Student: What surface of the target does this minibinder cover?

Tutor: It covers one face of a helix, the loop leading into it and neighbouring strands, on a putative Se/S carrier protein-like domain-containing protein from Eubacteriales. Every structure and effect here comes from comparing computed models, not from measurement.

Student: The target sequence is: MIYLSFYTTTHSMQGEAEAKKRGVNAALCPTPRRIGGSCSLSLRFDGPDAESAGRAFFDSMTVPCTLYRMEGEEPERLAHRDA

The starting binder is: SSSDSEDTEKLFKEILKLVKKYKKSGLKDEKSKREAREAIEKFMKRVQPDISDDEVDELLEDIVEDA

A model of the two together, with the target as the first chain:
């Protein structure tokens, strides 16, 4: 599972709106508990291209955010942008 | 579809507008608070149809606190 987490709820909502505008296969969802230090909503990228799509979307964002790979309950940080 | 993306963007911009009005009132204008809550609920029901009133209130507080 590929997740993009943001520091604010507003950024998470903005991210979903942008993903839909671009036709990116992503959905707003509750942030997994093991992904700490972020707001309660995140983007989940779906489908066989989720990781490449998530990374491309992360690169296009200018706001603070973190890209994760979740397998089971273990998050792996793939990319990060500070505030 | 492009209609879904336009609806999502419009709802998000409406939320921001209403929350800004509510914040400008010093969090005292019941009309703008109610309208912001309704917009947030409508936005969230697309992805969480069973969202509770308490969850909508929490999101309102979060968005008010966002810079």
């Amino acid at each position: 599972m590929i997740y993009l987490s943001f520091y604010t709820t507003t950024h998470s909502m903005q991210g979903e709106a942008e993903a839909k505008k671009r036709g990116v296969n992503a959905a707003l969802c509750p942030t997994p508990r093991r992904i700490g230090g972020s707001c309660s909503l995140s983007l989940r990228f779906d489908g066989p291209d989720a990781e490449s799509a998530g990374r491309a979307f992360f690169d296009s964002m200018t706001v603070p955010c973190t890209l994760y790979r979740m397998e089971g309950e273990e998050p792996e940080r793939l990319a990060h942008r500070d505030a | 579809s492009s209609s879904d993306s336009e609806d999502t963007e419009k709802l998000f911009k409406e939320i921001l507008k209403l929350v800004k009005k509510y914040k400008k009132s010093g969090l005292k204008d019941e009309k703008s608070k109610r309208e912001a809550r309704e917009a947030i609920e409508k936005f969230m029901k697309r992805v969480q149809p069973d969202i509770s009133d308490d969850e909508v209130d929490e999101l309102l507080e979060d968005i008010v606190e966002d810079a």

Each change is to the binder, and the baseline is the best design so far. The first round combines p.Phe12His, p.Arg46Asn, p.Val47Tyr and p.Asp66Gln. How does it fare?

Tutor: It is a far poorer predicted binder, with no reliable placement to inspect. In the baseline, binder Phe12 on helix 1 lies against target Thr10, Met13 and Gln14. On helix 2, Arg46 forms a salt bridge with target Glu16, and Val47 grazes target Glu16 and Leu28. Asp66, in the tail, hydrogen-bonds to target Thr10. Any of these may have been disturbed.

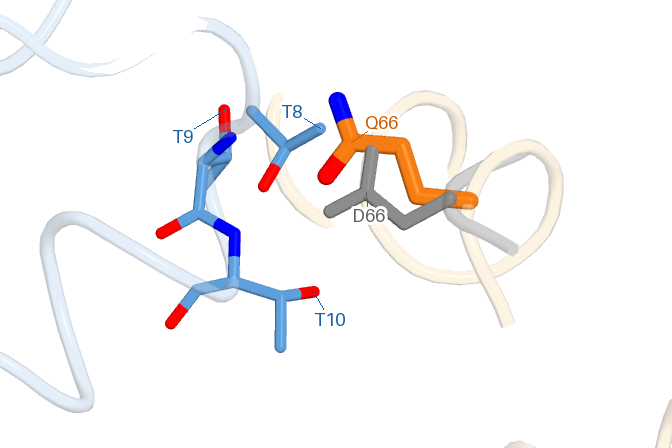
The overlay shows p.Asp66Gln near target Thr8, Thr9 and Thr10, with the old side chain gray, the new one orange and target residues blue. Each close-up shows one of several predicted models, with close polar atoms joined by dashes; the text counts only contacts that most of the models share.

Student: What about p.Phe43Leu in helix 2 with p.Leu59Glu in helix 3?

Tutor: Predicted affinity is much lower, and the binder's position is uncertain. Its Phe43 rested on target Met13, while Leu59 brushed target Thr9 and Leu41. Shrinking the first may loosen the packing, and the second puts a charge beside a hydrophobic side chain.

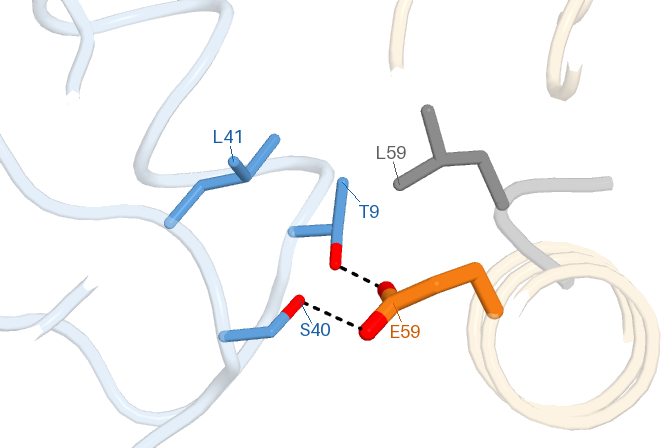
The close-up shows p.Leu59Glu with target Thr9, Ser40 and Leu41.

Student: And p.Val47Trp with p.Asp66Tyr?

Tutor: That comes out behind in the prediction. The binder docks differently, with Trp47 on target Pro30 and Tyr66 on target Met13. The hydrogen bonds from position 66 to target Thr10 are gone, and the new aromatic contacts apparently do not compensate.

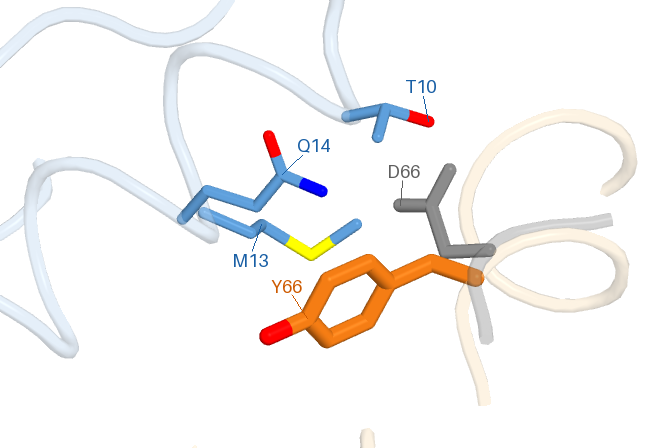
The overlay shows p.Asp66Tyr with target Thr10, Met13 and Gln14.

Student: What do p.Thr8Met and p.Glu9Met do on helix 1?

Tutor: They give a predicted gain and join the baseline. Binder Glu9 only skimmed target Ala17 and Lys21, whereas Met9 lies against target Ala17 and Glu18. Met8 keeps threonine's contact with target Lys20 but leaves Ala17. Flexible, nonpolar methionine plausibly suits alanine and the carbon stems of charged residues. Helix 2 also packs more fully on target Glu16 and Leu28, although binder Arg46 loses its salt bridge to Glu16 and its unfavorable closeness to target Lys20.

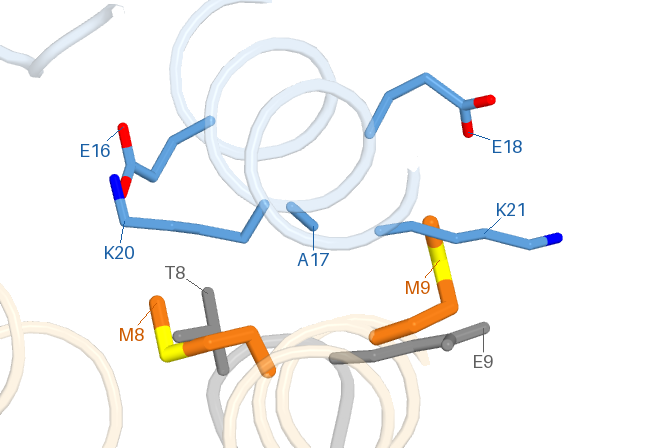
Here p.Thr8Met and p.Glu9Met appear with target Glu16, Ala17, Glu18, Lys20 and Lys21.

Student: Next come p.Ser5Tyr, p.Met9Lys, p.Phe12Tyr and p.Val47Lys.

Tutor: Predicted affinity decreases sharply. The binder slides, so that Tyr5 moves from target Lys20 and Lys21 to Met13, Gln14 and Ala17, and Tyr12 reaches target Thr9, Met13 and Leu41. Binder Lys9 makes little contact, and Phe43 leaves target Met13. Binder Lys47 gains a salt bridge to target Glu16, but sits near the like charge of Lys20.

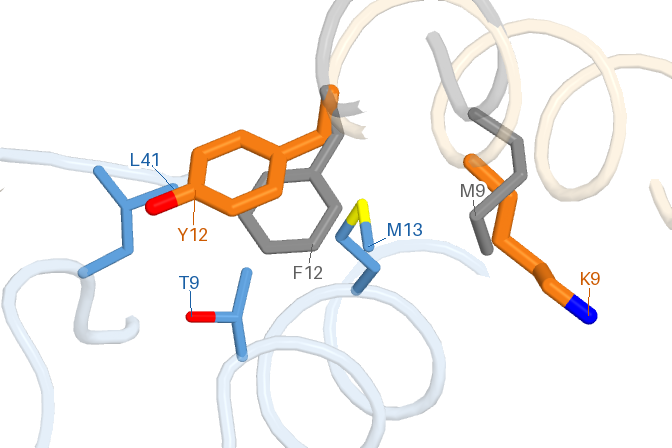
The overlay shows p.Phe12Tyr and p.Met9Lys with target Thr9, Met13 and Leu41.

Student: How do p.Phe12Leu, p.Phe43Ile, p.Leu59Phe and p.Asp62Asn compare?

Tutor: They bring a large predicted loss, without a dependable docking position. The binder's two phenylalanines both covered target Met13 and Ala17, and smaller branched chains may not fill that space. The round also enlarges position 59 and removes the charge of helix 3's Asp62, which hydrogen-bonded to target Thr9.

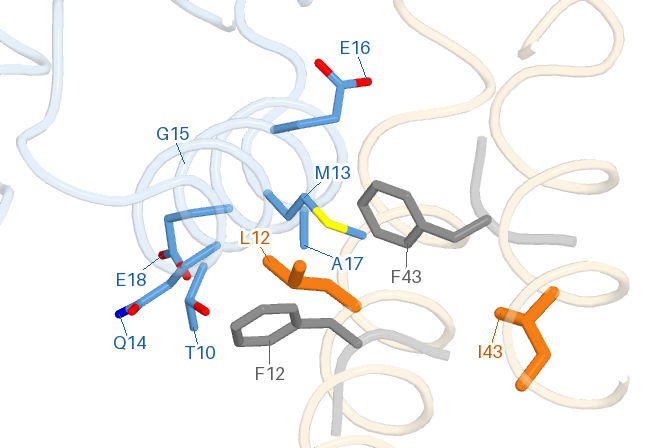
The overlay shows p.Phe12Leu and p.Phe43Ile with target Thr10 and Met13 through Glu18.

Student: What happens with p.Ile15Phe, p.Met44Leu, p.Val47His and p.Ile63Glu?

Tutor: The design falls far behind in the prediction, and no trustworthy complex emerges. Binder Met44 and Val47 leaned on target Leu28, Ile15 grazed target Met13, and Ile63 on helix 3 packed against it. A charge beside that methionine is one plausible cost among several.

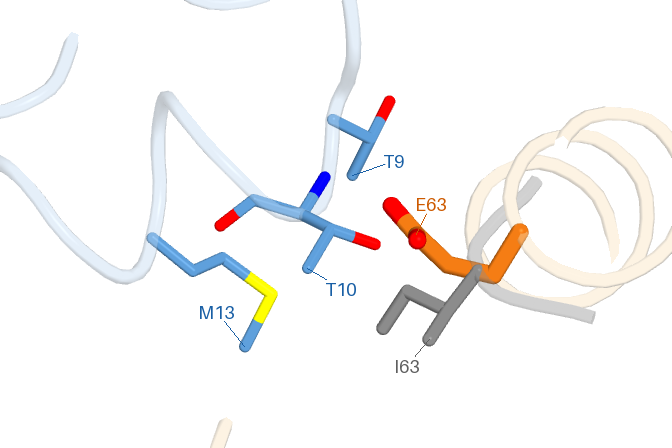
The overlay shows p.Ile63Glu with target Thr9, Thr10 and Met13.

Student: Suppose the changes are p.Phe12Gln, p.Val47Thr, p.Ile63Glu and p.Asp66Glu.

Tutor: Predicted affinity is far lower. Binder Gln12 hydrogen-bonds to the backbone of target Met13, Glu63 bonds to target Thr9, and Glu66 to both Thr9 and Thr10. But Gln12 covers much less than phenylalanine did, Glu63 leaves target Met13, Thr47 moves to target Ala27, and Asp62 loses its hydrogen bond. The new polar contacts seem a poor trade for nonpolar packing.

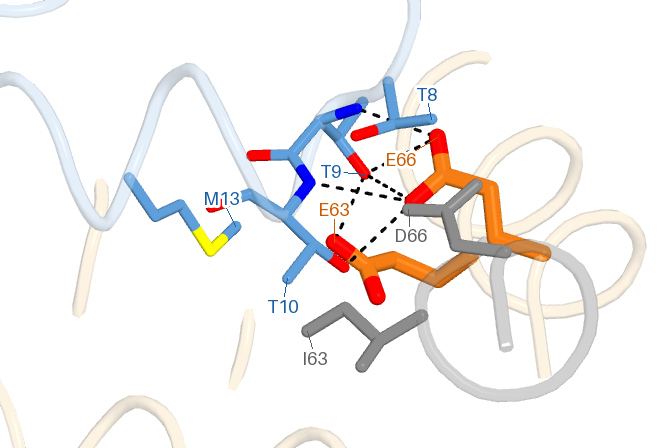
Here p.Asp66Glu and p.Ile63Glu appear with target Thr8, Thr9, Thr10 and Met13.

Student: And p.Ile63Leu with p.Asp66Leu?

Tutor: This is a much poorer predicted binder, and its placement is unresolved. Binder Asp66 hydrogen-bonded to the backbone of target Thr9 and Thr10, where the helix begins. Exposed amides at such a site typically welcome a carboxylate, and leucine cannot bond to them. Reshaping position 63 against target Met13 may also matter.

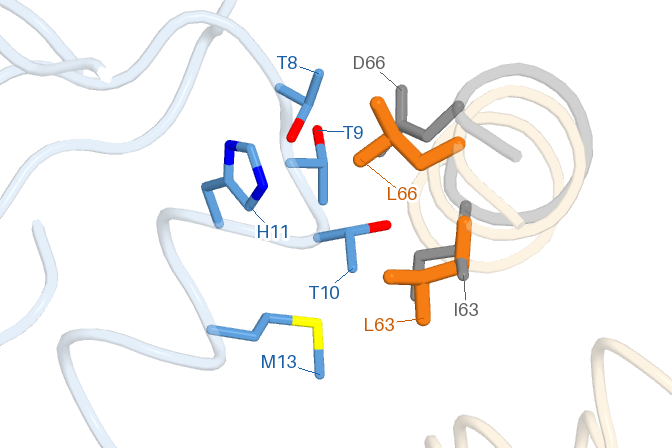
The overlay shows p.Asp66Leu and p.Ile63Leu with target Thr8, Thr9, Thr10, His11 and Met13.

Student: What of p.Gln48Met, in the loop after helix 2, with p.Leu59Ile?

Tutor: Predicted affinity increases, and both are carried forward. Binder Gln48 had no stable partner, but Met48 reaches target Pro30 and Leu41, a nonpolar patch on the strands. Binder Ile59 settles against target Thr9, which leucine only brushed. Either or both could be responsible.

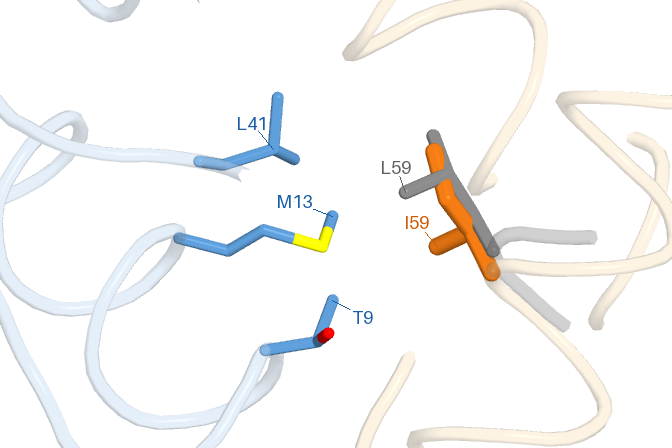
The close-up shows p.Leu59Ile with target Thr9, Met13 and Leu41.

Student: Now take p.Met8Arg, p.Phe43Lys, p.Ile59Met and p.Asp66Ser.

Tutor: The predicted loss is large, and the new contacts cannot be trusted. Binder Met8 lay against target Lys20, which could repel arginine. Lysine replaces the ring covering target Met13, and the binder's contacts with target Thr9 and Thr10 are also at risk from the other two changes.

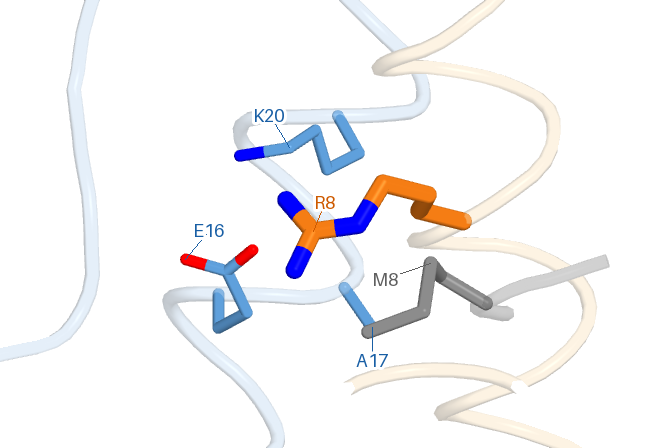
The overlay shows p.Met8Arg with target Glu16, Ala17 and Lys20.

Student: How about p.Met9Gly, p.Phe12Tyr, p.Met44Leu and p.Ile59Val?

Tutor: They come out far behind in the prediction. Binder Gly9, Leu44 and Val59 now only graze target Ala17, Leu28 and Thr9 respectively, where their predecessors packed. Binder Tyr12 keeps most of phenylalanine's contacts but loses target Thr10. The interface seems to thin all round, and glycine may also weaken helix 1.

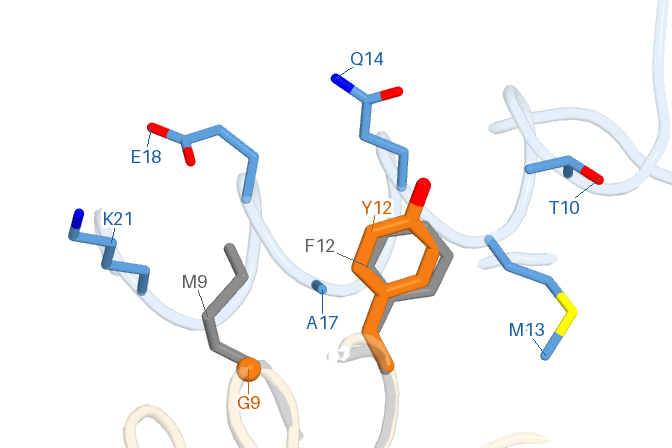
Here p.Phe12Tyr and p.Met9Gly appear with target Thr10, Met13, Gln14, Ala17, Glu18 and Lys21.

Student: What follows from p.Met9Gln, p.Phe43Asn, p.Met48Arg and p.Ile59Pro?

Tutor: Predicted affinity decreases greatly, with no convincing binding position. Polar or charged groups replace the binder's nonpolar cover for target Ala17, Met13, Pro30 and Leu41. Proline, lacking a backbone amide hydrogen, may also distort helix 3.

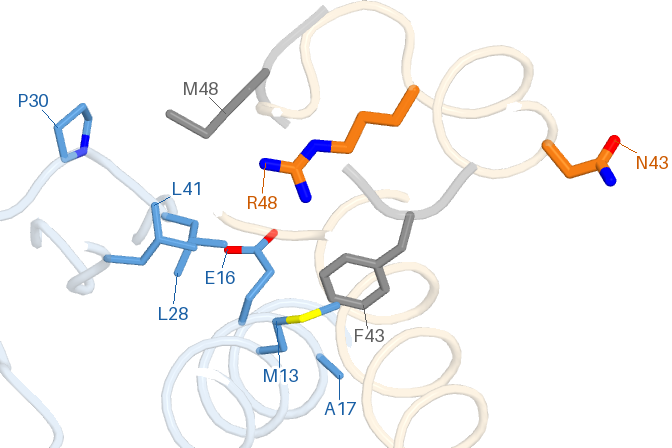
The overlay shows p.Phe43Asn and p.Met48Arg with target Met13, Glu16, Ala17, Leu28, Pro30 and Leu41.

Student: And p.Ser5Lys, p.Phe12Thr, p.Phe43Leu and p.Asp66Ser?

Tutor: The result is a far poorer predicted binder, docked another way. Binder Thr12 moves to target Leu28, Leu43 has no lasting contact, and Lys5 leaves target Lys20 and Lys21. Binder Ser66 still hydrogen-bonds to target Thr10, but not to the backbone. Losing both rings plausibly releases the grip on the target helix.

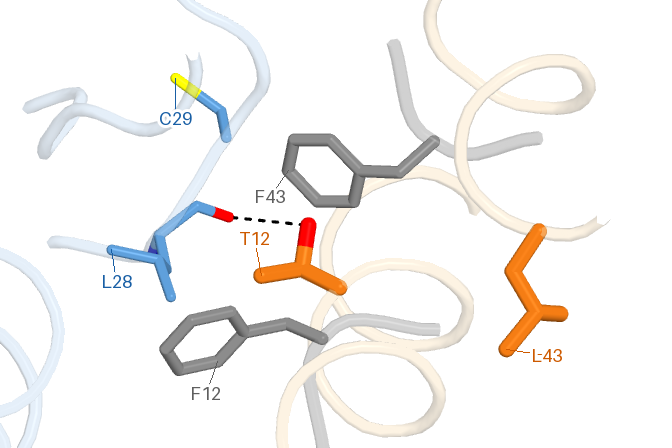
The overlay shows p.Phe12Thr and p.Phe43Leu with target Leu28 and Cys29.

Student: What about p.Met9Leu and p.Leu16Lys, both in helix 1?

Tutor: Predicted affinity is lower. Binder Leu9 touches target Lys21 instead of Ala17 and Glu18, while Met8 loses target Lys20. Binder Lys16 gives up leucine's faint contact with target Thr10. Methionine's unbranched chain may fit position 9 better, though this pair cannot establish that.

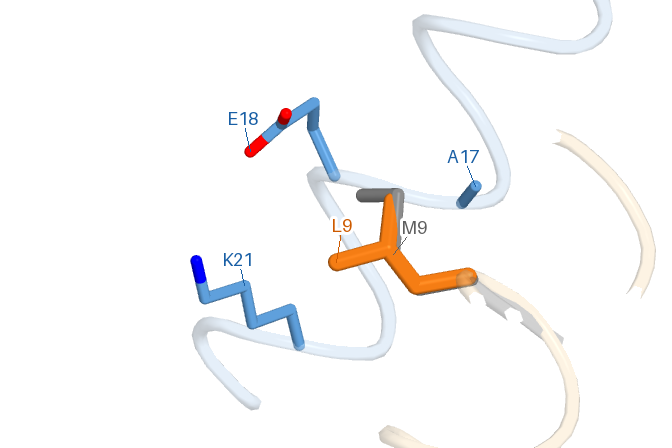
The close-up shows p.Met9Leu with target Ala17, Glu18 and Lys21.

Student: How do p.Ser5Asp, p.Met8Ile, p.Met9Ala and p.Phe12His fare?

Tutor: They produce a large predicted loss. Binder Asp5 touches target Lys20 without a salt bridge, Ile8 moves from Lys20 to target Ala17, and Ala9 loses contact. Binder His12 retains only target Met13 and Gln14. Helix 1 covers less of the target, which probably explains the drop.

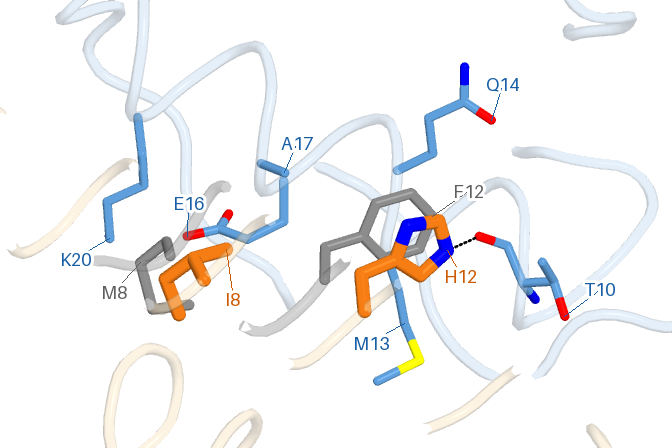
Here p.Phe12His and p.Met8Ile appear with target Thr10, Met13, Gln14, Glu16, Ala17 and Lys20.

Student: Consider p.Lys24Ala, p.Lys33Arg, p.Val47Ala and p.Glu65Gly.

Tutor: These come out ahead in the prediction and enter the baseline. Only position 47 touches the target, and alanine keeps valine's contacts with target Glu16 and Leu28. Binder Met48 now also reaches target Leu28, and Ile59 reaches target Leu41, though Asp66 loses its bond to target Thr9. A smaller residue may let its neighbours settle closer, but the other three changes, one in each helix, could act indirectly.

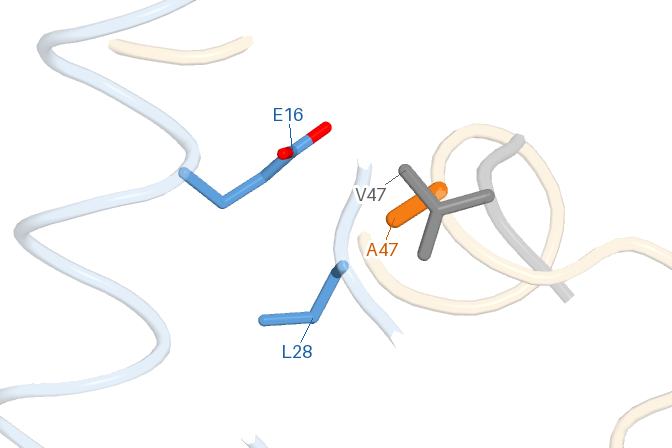
The close-up shows p.Val47Ala with target Glu16 and Leu28.

Student: And p.Phe12Ile with p.Asp66Ala?

Tutor: That is a poorer predicted binder. Its Ile12 keeps target Met13 and Gln14 but loses Thr10 and Ala17, and Ala66 no longer holds the target. New contacts, including a hydrogen bond from binder Asp62 to target Ser40, appear insufficient to make up for this.

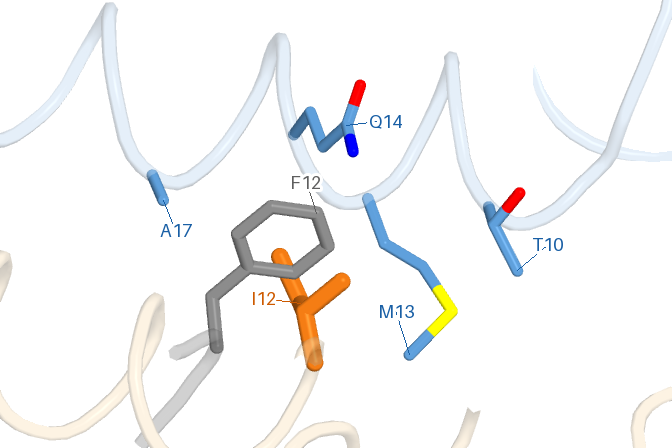
The close-up shows p.Phe12Ile with target Thr10, Met13, Gln14 and Ala17.

Student: Which design is best overall?

Tutor: It carries p.Thr8Met, p.Glu9Met, p.Gln48Met, p.Leu59Ile, p.Lys24Ala, p.Lys33Arg, p.Val47Ala and p.Glu65Gly. It is a far better predicted binder than the start, with a confidently modelled interface.

Its sequence is: SSSDSEDMMKLFKEILKLVKKYKASGLKDEKSRREAREAIEKFMKRAMPDISDDEVDEILEDIVGDA

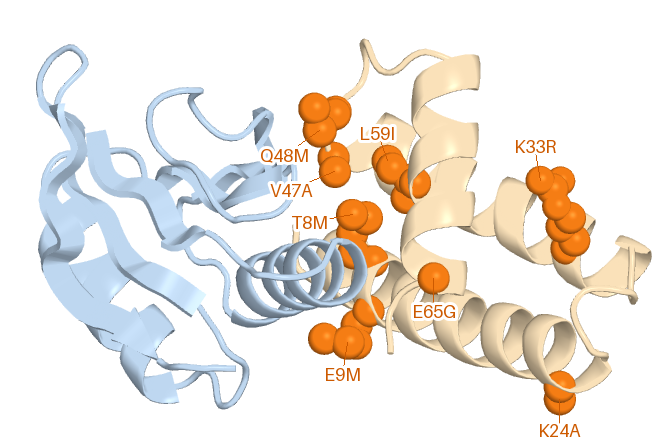
The final complex shows the target in pale blue and the binder in pale orange, with side chains that differ from the start as orange spheres.

Student: So what does this target want from a binder?

Tutor: The predictions favor nonpolar cover around target Met13 and Ala17, from binder Phe12 and Phe43, with Ile63 also on Met13. They favor methionines at binder positions 8 and 9 along the target helix, and at 44 and 48 over the strands, with a small residue at 47 and isoleucine at 59. At the start of the target helix, they favor binder Asp62 and Asp66 hydrogen-bonding to target Thr9 and Thr10.

They disfavor replacing either phenylalanine or Asp66, putting bulky residues at 47, or trading nonpolar packing for charges and extra hydrogen bonds. Because the changes always come in groups, each single-position preference remains an inference.